The target is the CRISPR-associated endoribonuclease Cas2 from Streptomyces.

Target sequence: MMDLLLTYDVDTTSPEGAKRLRRVAKLCEGYGLRVQKSVFEIVADDAELLRLLARIDSTIDTERDSIRIYRLPHNGLADVQTLGIARVQSHRDDLVL

Starting nanobody, numbered sequentially along the chain: QVQLQESGGGLVQSGGSLRLSCAASRNISIFLLMGWYRQAPGNQRELVASILDSGVTEYVDSVKGRFTISRDIAENTVYLQMNSLNPEDTAVYYCKGSELLGGELVSYWGKGTQVTVSS

Co-folded model of the target and the binder:
């Protein structure tokens, strides 16, 4: 299992872009926890990561949209510090399954 | 910059086989994700097969059991073995490689190779 931070910036200046944004968000919700509007914390094995990335890659417009992926050290999502409103559940407590 | 070049396309009869190659100008081990896409006239480009840097593979349902993606790091090449071809597989096939540069997913496309399957 790998700990990942995935962020996206989808160009929504068109209706097509707005559709791409909703689709990317929906895909990420199937694999991780949305911790901010365009930021997901993901715990995945290789097969799950491949399926997510392939679907995102098929959805975005590579000339207009940006995806960033940060591979974290083992258990890296357990060390997150927050200020303000914090999420009540982590991936490790319940399941991302 | 990374350049990708496909080869191995052509005309083949229904039921036949082809092997596509995608040669990279840089070591393919840099890619987090590589894949084959295809585009028939009037359609959107669609994913066919993909491979993660770990070697895990995924296929669209319509090609499962018929197509195999593989890579040879020593030859710096990604392959698509296509068996039991039918006319619906007719398309331009594109290789795509994606790497992480400072965390950003950066993608490179090949120029494509035509596959034509006659009935």
């Amino acid at each position: 299992m790998m700990d990942l931070l995935l962020t996206y910036d989808v160009d929504t200046t068109s209706p097509e872009g707005a559709k791409r944004l909703r689709r990317v968000a929906k895909l990420c919700e199937g694999y991780g926890l949305r911790v901010q509007k365009s930021v997901f914390e993901i715990v995945a094995d290789d097969a799950e990561l491949l399926r997510l990335l392939a679907r995102i890659d098929s959805t975005i417009d590579t000339e207009r949209d940006s995806i960033r992926i940060y591979r974290l050290p083992h258990n890296g999502l357990a060390d997150v510090q927050t200020l303000g409103i914090a999420r009540v559940q982590s991936h490790r407590d319940d399941l991302v399954l | 910059q990374v350049q990708l070049q496909e080869s191995g396309g052509g005309l083949v009869q229904s039921g036949g086989s082809l092997r596509l190659s995608c040669a990279a100008s840089r070591n393919i081990s840099i890619f987090l994700l590589m894949g084959w896409y295809r585009q028939a006239p009037g359609n959107q480009r669609e994913l066919v097969a993909s491979i993660l840097d770990s070697g895990v593979t995924e296929y669209v349902d319509s090609v499962k059991g018929r197509f195999t993606i593989s890579r040879d790091i020593a030859e710096n090449t990604v392959y698509l073995q296509m068996n039991s071809l039918n006319p619906e597989d007719t398309a331009v096939y594109y290789c795509k490689g994606s790497e992480l540069l400072g965390g950003e997913l950066v993608s490179y496309w090949g120029k494509g190779t035509q596959v034509t399957v006659s009935s």

All structures and effects described here are computational predictions, not measurements.

The first variant changes glutamate 58 to aspartate in the binder's CDR2, where Glu58 rests against the target's Leu50 and Arg51. With this substitution, engagement with the target is predicted to be enhanced. Asp58 keeps both contacts and adds a salt bridge to target Arg55. Target Asp57 also trades its hydrogen bond with binder Tyr37 for bonds with Lys96 and Ser98, so the gain may reflect both the new charge pair and this rearrangement. Asp58 is carried forward.

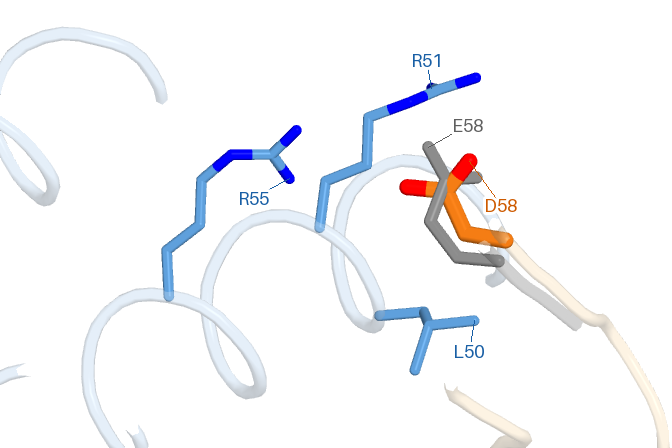
Glutamate 58 to aspartate, with the old side chain in gray, the new one in orange, and target Leu50, Arg51 and Arg55 in blue. Each close-up shows one of several predicted models, with close polar atoms joined by dashes; the description keeps to bonds found in a majority of the models.

The next variant combines leucine 32 to phenylalanine in CDR1 with aspartate 53 to serine in CDR2. Leu32 touches target Leu53, and Asp53 forms a salt bridge with target Arg71. In the prediction, this looks like a better binder than the best design so far. The pose shifts, and Phe32 spreads across Leu50, Leu53 and Asp57 on the target helix, while Ser53 gives up the salt bridge and only grazes Leu50. The larger ring plausibly covers the helix more fully, although neither change is tested alone. Both are carried forward.

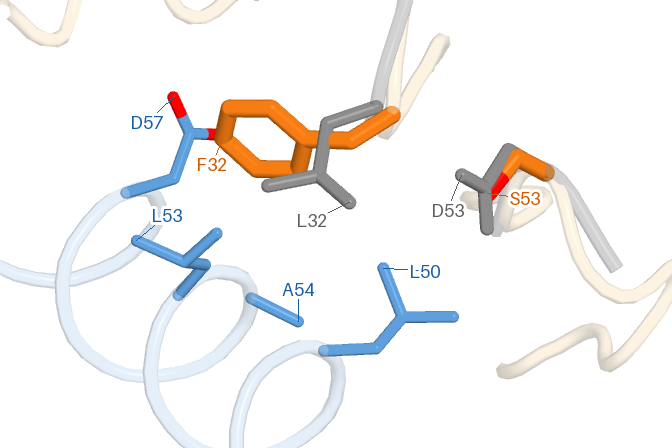
Leucine 32 to phenylalanine and aspartate 53 to serine near target Leu50, Leu53, Ala54 and Asp57, with the old binder laid onto the new pose.

In CDR3, glycine 103 to tryptophan replaces a residue whose backbone hydrogen bonds to that of target Ile69. In summary, the substitution is a predicted setback. Trp103 keeps the bond and lies against target Arg68 and Tyr70, but binder Leu105 loses its contact with target Asp57. Glycine may allow a loop shape that a bulky residue strains, and it is retained.

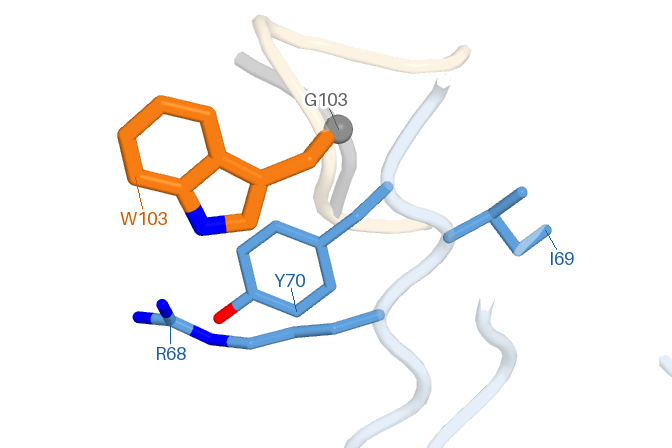
Glycine 103 to tryptophan beside target Arg68, Ile69 and Tyr70.

Serine 53 to glycine is paired with glycine 103 to methionine, altering the residues that brush target Leu50 and bond to the backbone of target Ile69, respectively. If the binder takes on both, its engagement is expected to be greatly impaired. Gly53 has no stable contact. Met103 keeps the backbone bond and touches target Ile69 and Tyr70, while binder Glu104 stops packing against target Arg68. A side chain at 103 may again disturb its neighbors, but extra flexibility in CDR2 could also contribute.

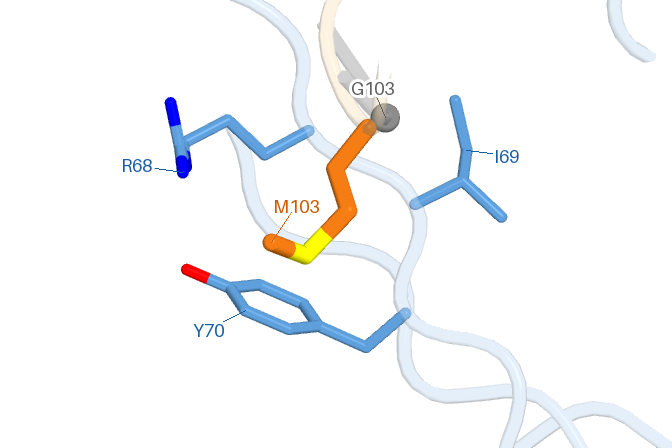
Glycine 103 to methionine beside target Arg68, Ile69 and Tyr70.

Lysine 96 to asparagine changes a CDR3 residue that holds target Asp57 through a salt bridge and a hydrogen bond to its backbone. As modelled, the variant looks like a much worse binder than the best design so far. It cannot be placed reliably on the target, so its contacts are unknown. Asparagine is shorter and uncharged, and losing the charge pair with Asp57 is the likely cause.

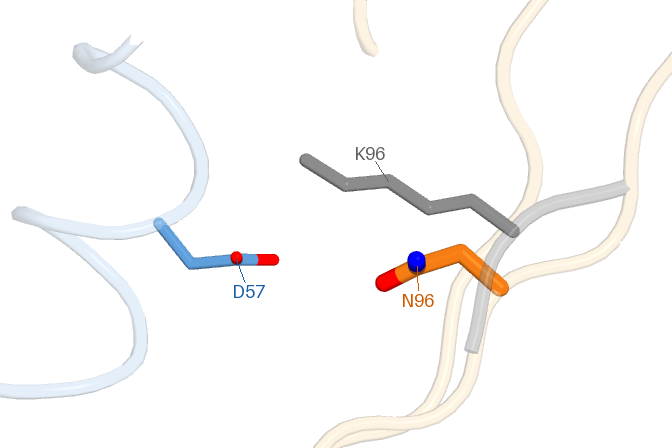
Lysine 96 to asparagine, shown with target Asp57.

Back in CDR2, leucine 52 to proline alters a side chain that sits against target Leu50. The computed result is a setback. Pro52 still touches Leu50, and binder Leu33 gains a contact with target Asp57, so the contacts alone do not explain the loss. Proline's constrained backbone may suit this part of the loop poorly.

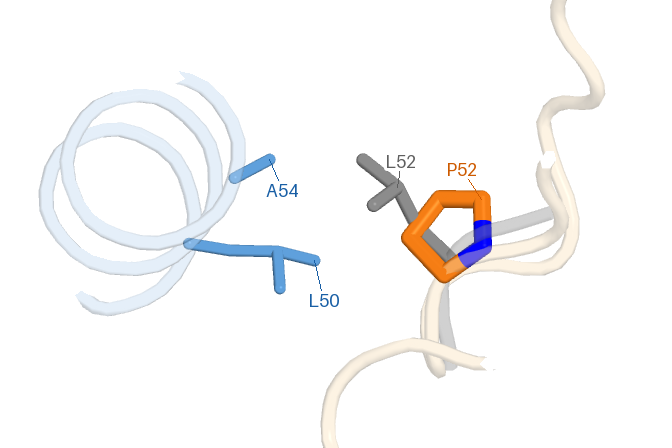
Leucine 52 to proline near target Leu50 and Ala54.

Leucine 100 to glycine removes a CDR3 side chain that meets target Leu53. With this change, engagement is predicted to be severely impaired. No dependable binding arrangement emerges. Glycine offers no hydrophobic cover for Leu53 and also loosens the loop, and either effect could account for the result.

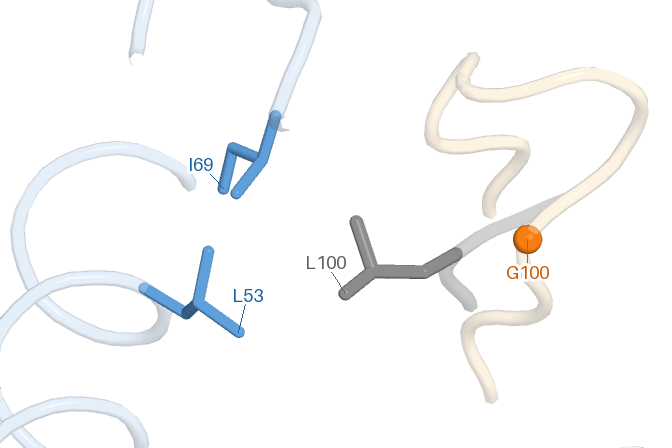
Leucine 100 to glycine, shown with target Leu53 and Ile69.

Leucine 52 to isoleucine puts an isomer in place of the binder side chain that contacts target Leu50. This variant looks like a far worse binder in the prediction than the best design so far. Ile52 still meets Leu50, leaving no clear explanation in the contacts. Both isoleucine and proline crowd the backbone more than leucine does, which suggests that shape matters here as well as hydrophobicity.

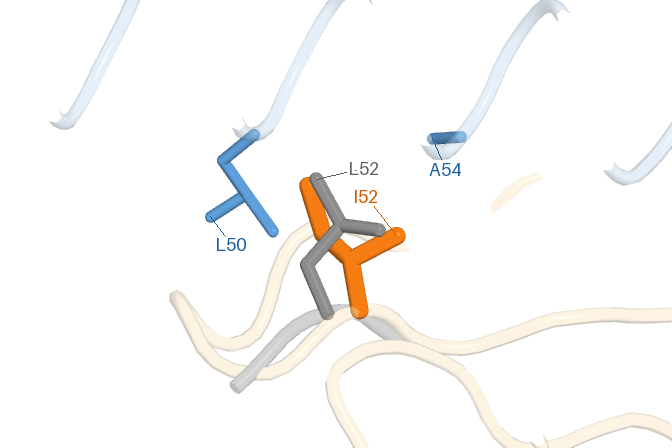
Leucine 52 to isoleucine near target Leu50 and Ala54.

Another variant joins leucine 33 to phenylalanine in CDR1 with glutamate 104 to lysine in CDR3. Leu33 rests on target Ala54, while Glu104 hydrogen bonds to target Ser66 and lies against Arg68 in a salt bridge. Overall, the pair is a large predicted setback. Phe33 only skims target Ala54 and Asp57, and Lys104 makes faint contact with Ser66, Ile67 and Arg68. A positive charge beside Arg68 is probably unfavorable, though the larger ring at 33 may share the blame.

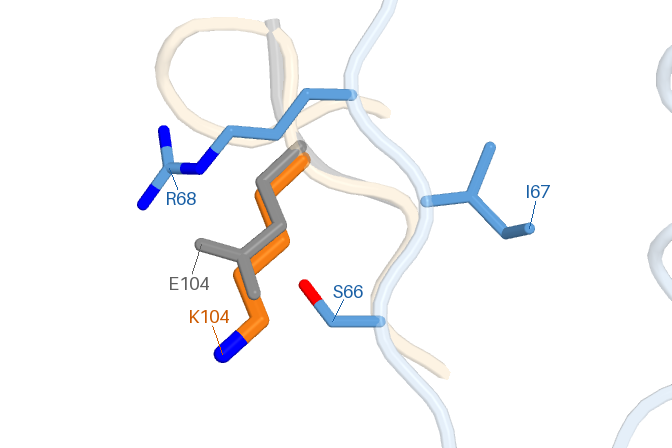
Glutamate 104 to lysine beside target Ser66, Ile67 and Arg68.

Leucine 33 to asparagine comes together with serine 107 to leucine. Leu33 contacts target Ala54, and Ser107, in CDR3, hydrogen bonds to target Asp57 and touches Thr62. If the binder adopts both, its engagement is expected to be impaired. Asn33 exchanges the Ala54 contact for a hydrogen bond to Asp57, while Leu107 loses its hydrogen bond and nestles against Asp57, Ile60 and Thr62. Lost nonpolar contact at Ala54 may outweigh the additions, but the two effects cannot be separated.

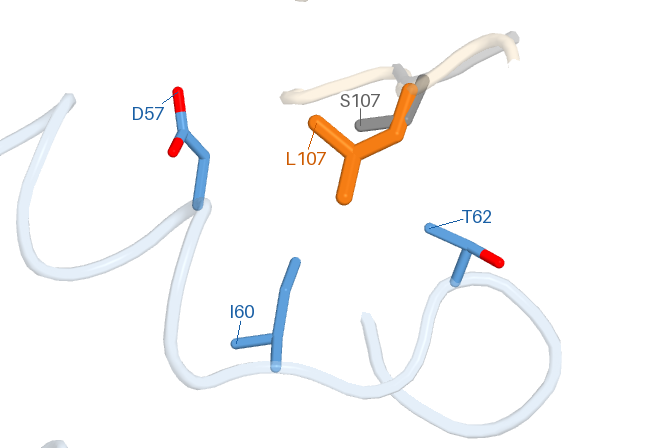
Serine 107 to leucine near target Asp57, Ile60 and Thr62.

Glycine 103 to phenylalanine and serine 107 to histidine both fall in CDR3, where Gly103 pairs with the backbone of target Ile69 and Ser107 meets target Asp57 and Thr62. The modelled variant looks like a much poorer binder than the best design so far. Phe103 keeps the backbone bond and leans on target Ile69 and Tyr70, and His107 hydrogen bonds to both Asp57 and Thr62. These added contacts do not explain the decline, although it fits a preference for glycine at 103.

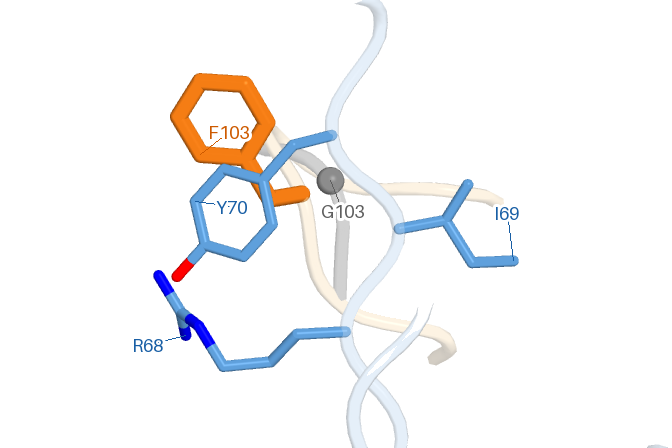
Glycine 103 to phenylalanine beside target Arg68, Ile69 and Tyr70.

Serine 53 to glutamate puts a negative charge where the binder makes only glancing contact with target Leu50. The prediction amounts to a major setback. Glu53 forms a salt bridge with target Arg71, as the original aspartate did, and the pose shifts. Binder Tyr37 regains its hydrogen bond to target Asp57, but Lys96 and Ser98 lose theirs, and Leu33 leaves target Ala54. Reaching Arg71 seems to draw the binder out of a more favorable position on the helix.

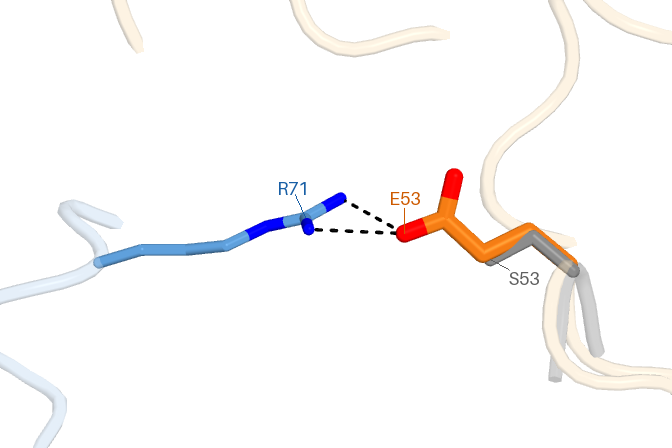
Serine 53 to glutamate and target Arg71, with the old binder laid onto the new pose.

Serine 107 to alanine removes the hydroxyl from a residue that hydrogen bonds to target Asp57 and touches Thr62. With this substitution, engagement is predicted to be roughly preserved. Ala107 loses the bond but keeps the Thr62 contact, while binder Leu33 and Leu100 pick up contacts with target Asp57 and Ile69, respectively. The bond appears dispensable, perhaps because Asp57 has other partners. With no clear gain, Ser107 stays.

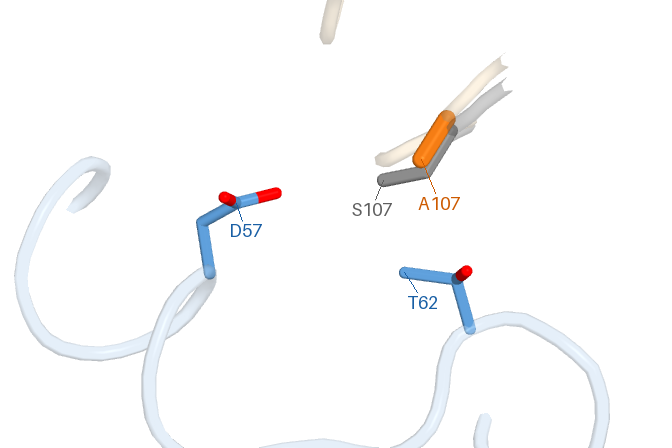
Serine 107 to alanine near target Asp57 and Thr62.

Lysine 96 to histidine is combined with serine 107 to tyrosine. Both old residues hydrogen bond to target Asp57, with Lys96 also supplying the salt bridge and Ser107 touching target Thr62. The computed variant looks like a far weaker binder than the best design so far. Its placement is too uncertain to assign contacts. Histidine is mostly uncharged at neutral pH, so the result echoes that of asparagine at 96, although the bulky tyrosine may also interfere.

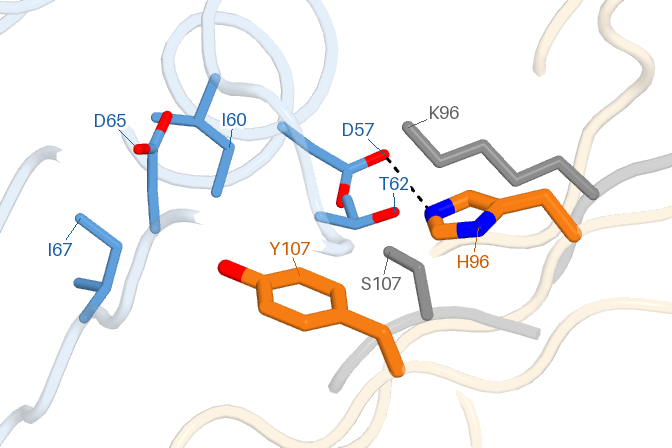
Lysine 96 to histidine and serine 107 to tyrosine, shown with target Asp57, Ile60, Thr62, Asp65 and Ile67.

Isoleucine 30 to serine changes a CDR1 residue that has no consistent contact with the target. In sum, it is predicted to be a neutral change. Ser30 makes no lasting contact either, which probably explains why such different side chains are tolerated. The design keeps Ile30.

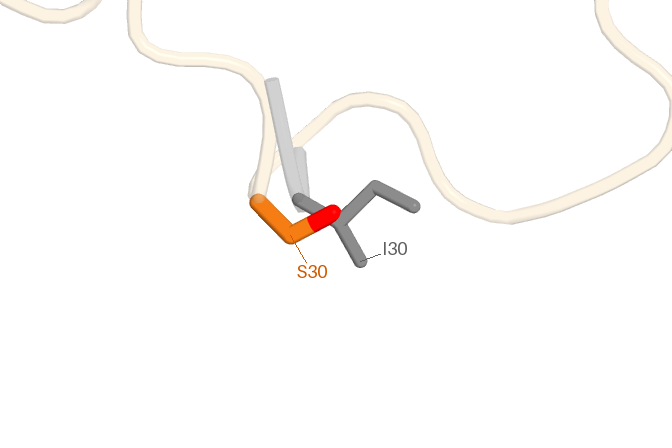
Isoleucine 30 to serine, with no target residue close enough to be drawn.

Leucine 52 to alanine is paired with serine 98 to leucine. Leu52 lies against target Leu50, and Ser98, in CDR3, hydrogen bonds to target Asp57. If the binder takes on both, its engagement is expected to be strongly impaired. The prediction yields no trustworthy pose. Alanine would cover less of Leu50 and a leucine side chain cannot hydrogen bond to Asp57, so either substitution could be responsible.

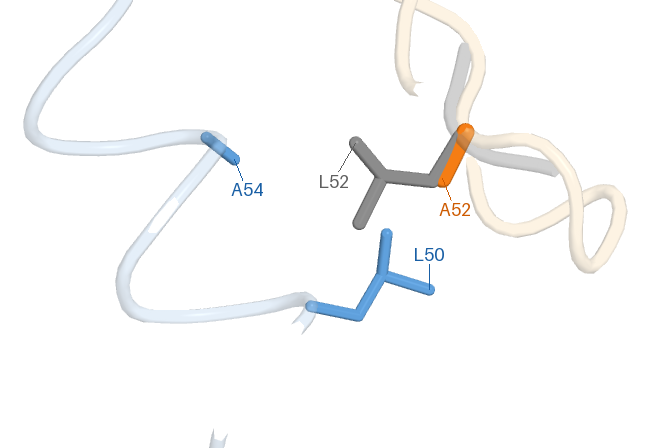
Leucine 52 to alanine near target Leu50 and Ala54, with the variant laid onto the earlier design's pose.

The best design overall is the second variant, which carries leucine 32 to phenylalanine, aspartate 53 to serine and glutamate 58 to aspartate. It is predicted to be a far better binder than the starting nanobody, and its interface is modelled with moderate confidence.

Final sequence: QVQLQESGGGLVQSGGSLRLSCAASRNISIFFLMGWYRQAPGNQRELVASILSSGVTDYVDSVKGRFTISRDIAENTVYLQMNSLNPEDTAVYYCKGSELLGGELVSYWGKGTQVTVSS

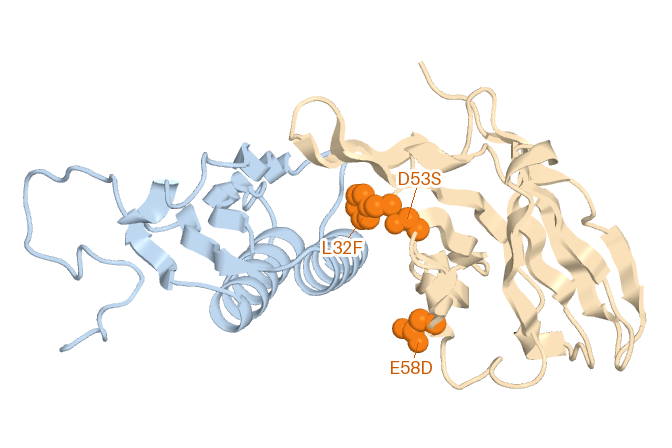
The whole final complex, with the target in pale blue, the binder in pale orange and the side chains that differ from the start as orange spheres.

The predictions favor a binder that covers the target helix at Leu50, Leu53 and Ala54 with hydrophobic side chains, here Phe32, Leu33, Leu52 and Leu100. Target Asp57 calls for a long, positively charged partner, Lys96, supported by a hydrogen bond from Ser98, while binder position 107 accepts serine or alanine. Along the target strand, the backbones of binder Gly103 and Leu105 pair with Ile69 and Ile67, and acidic Glu104 complements Arg68. Aspartate is preferred to glutamate at binder position 58, although its salt bridge is not among the final contacts.

The predictions disfavor shortening Lys96 or Leu100, reshaping Leu52, adding bulk at 103 and placing glutamate at binder position 53. A positive charge at 104 also looks unfavorable, though that evidence comes from a paired substitution. Extra contacts alone are a poor guide, since several variants gain them and still lose predicted binding strength.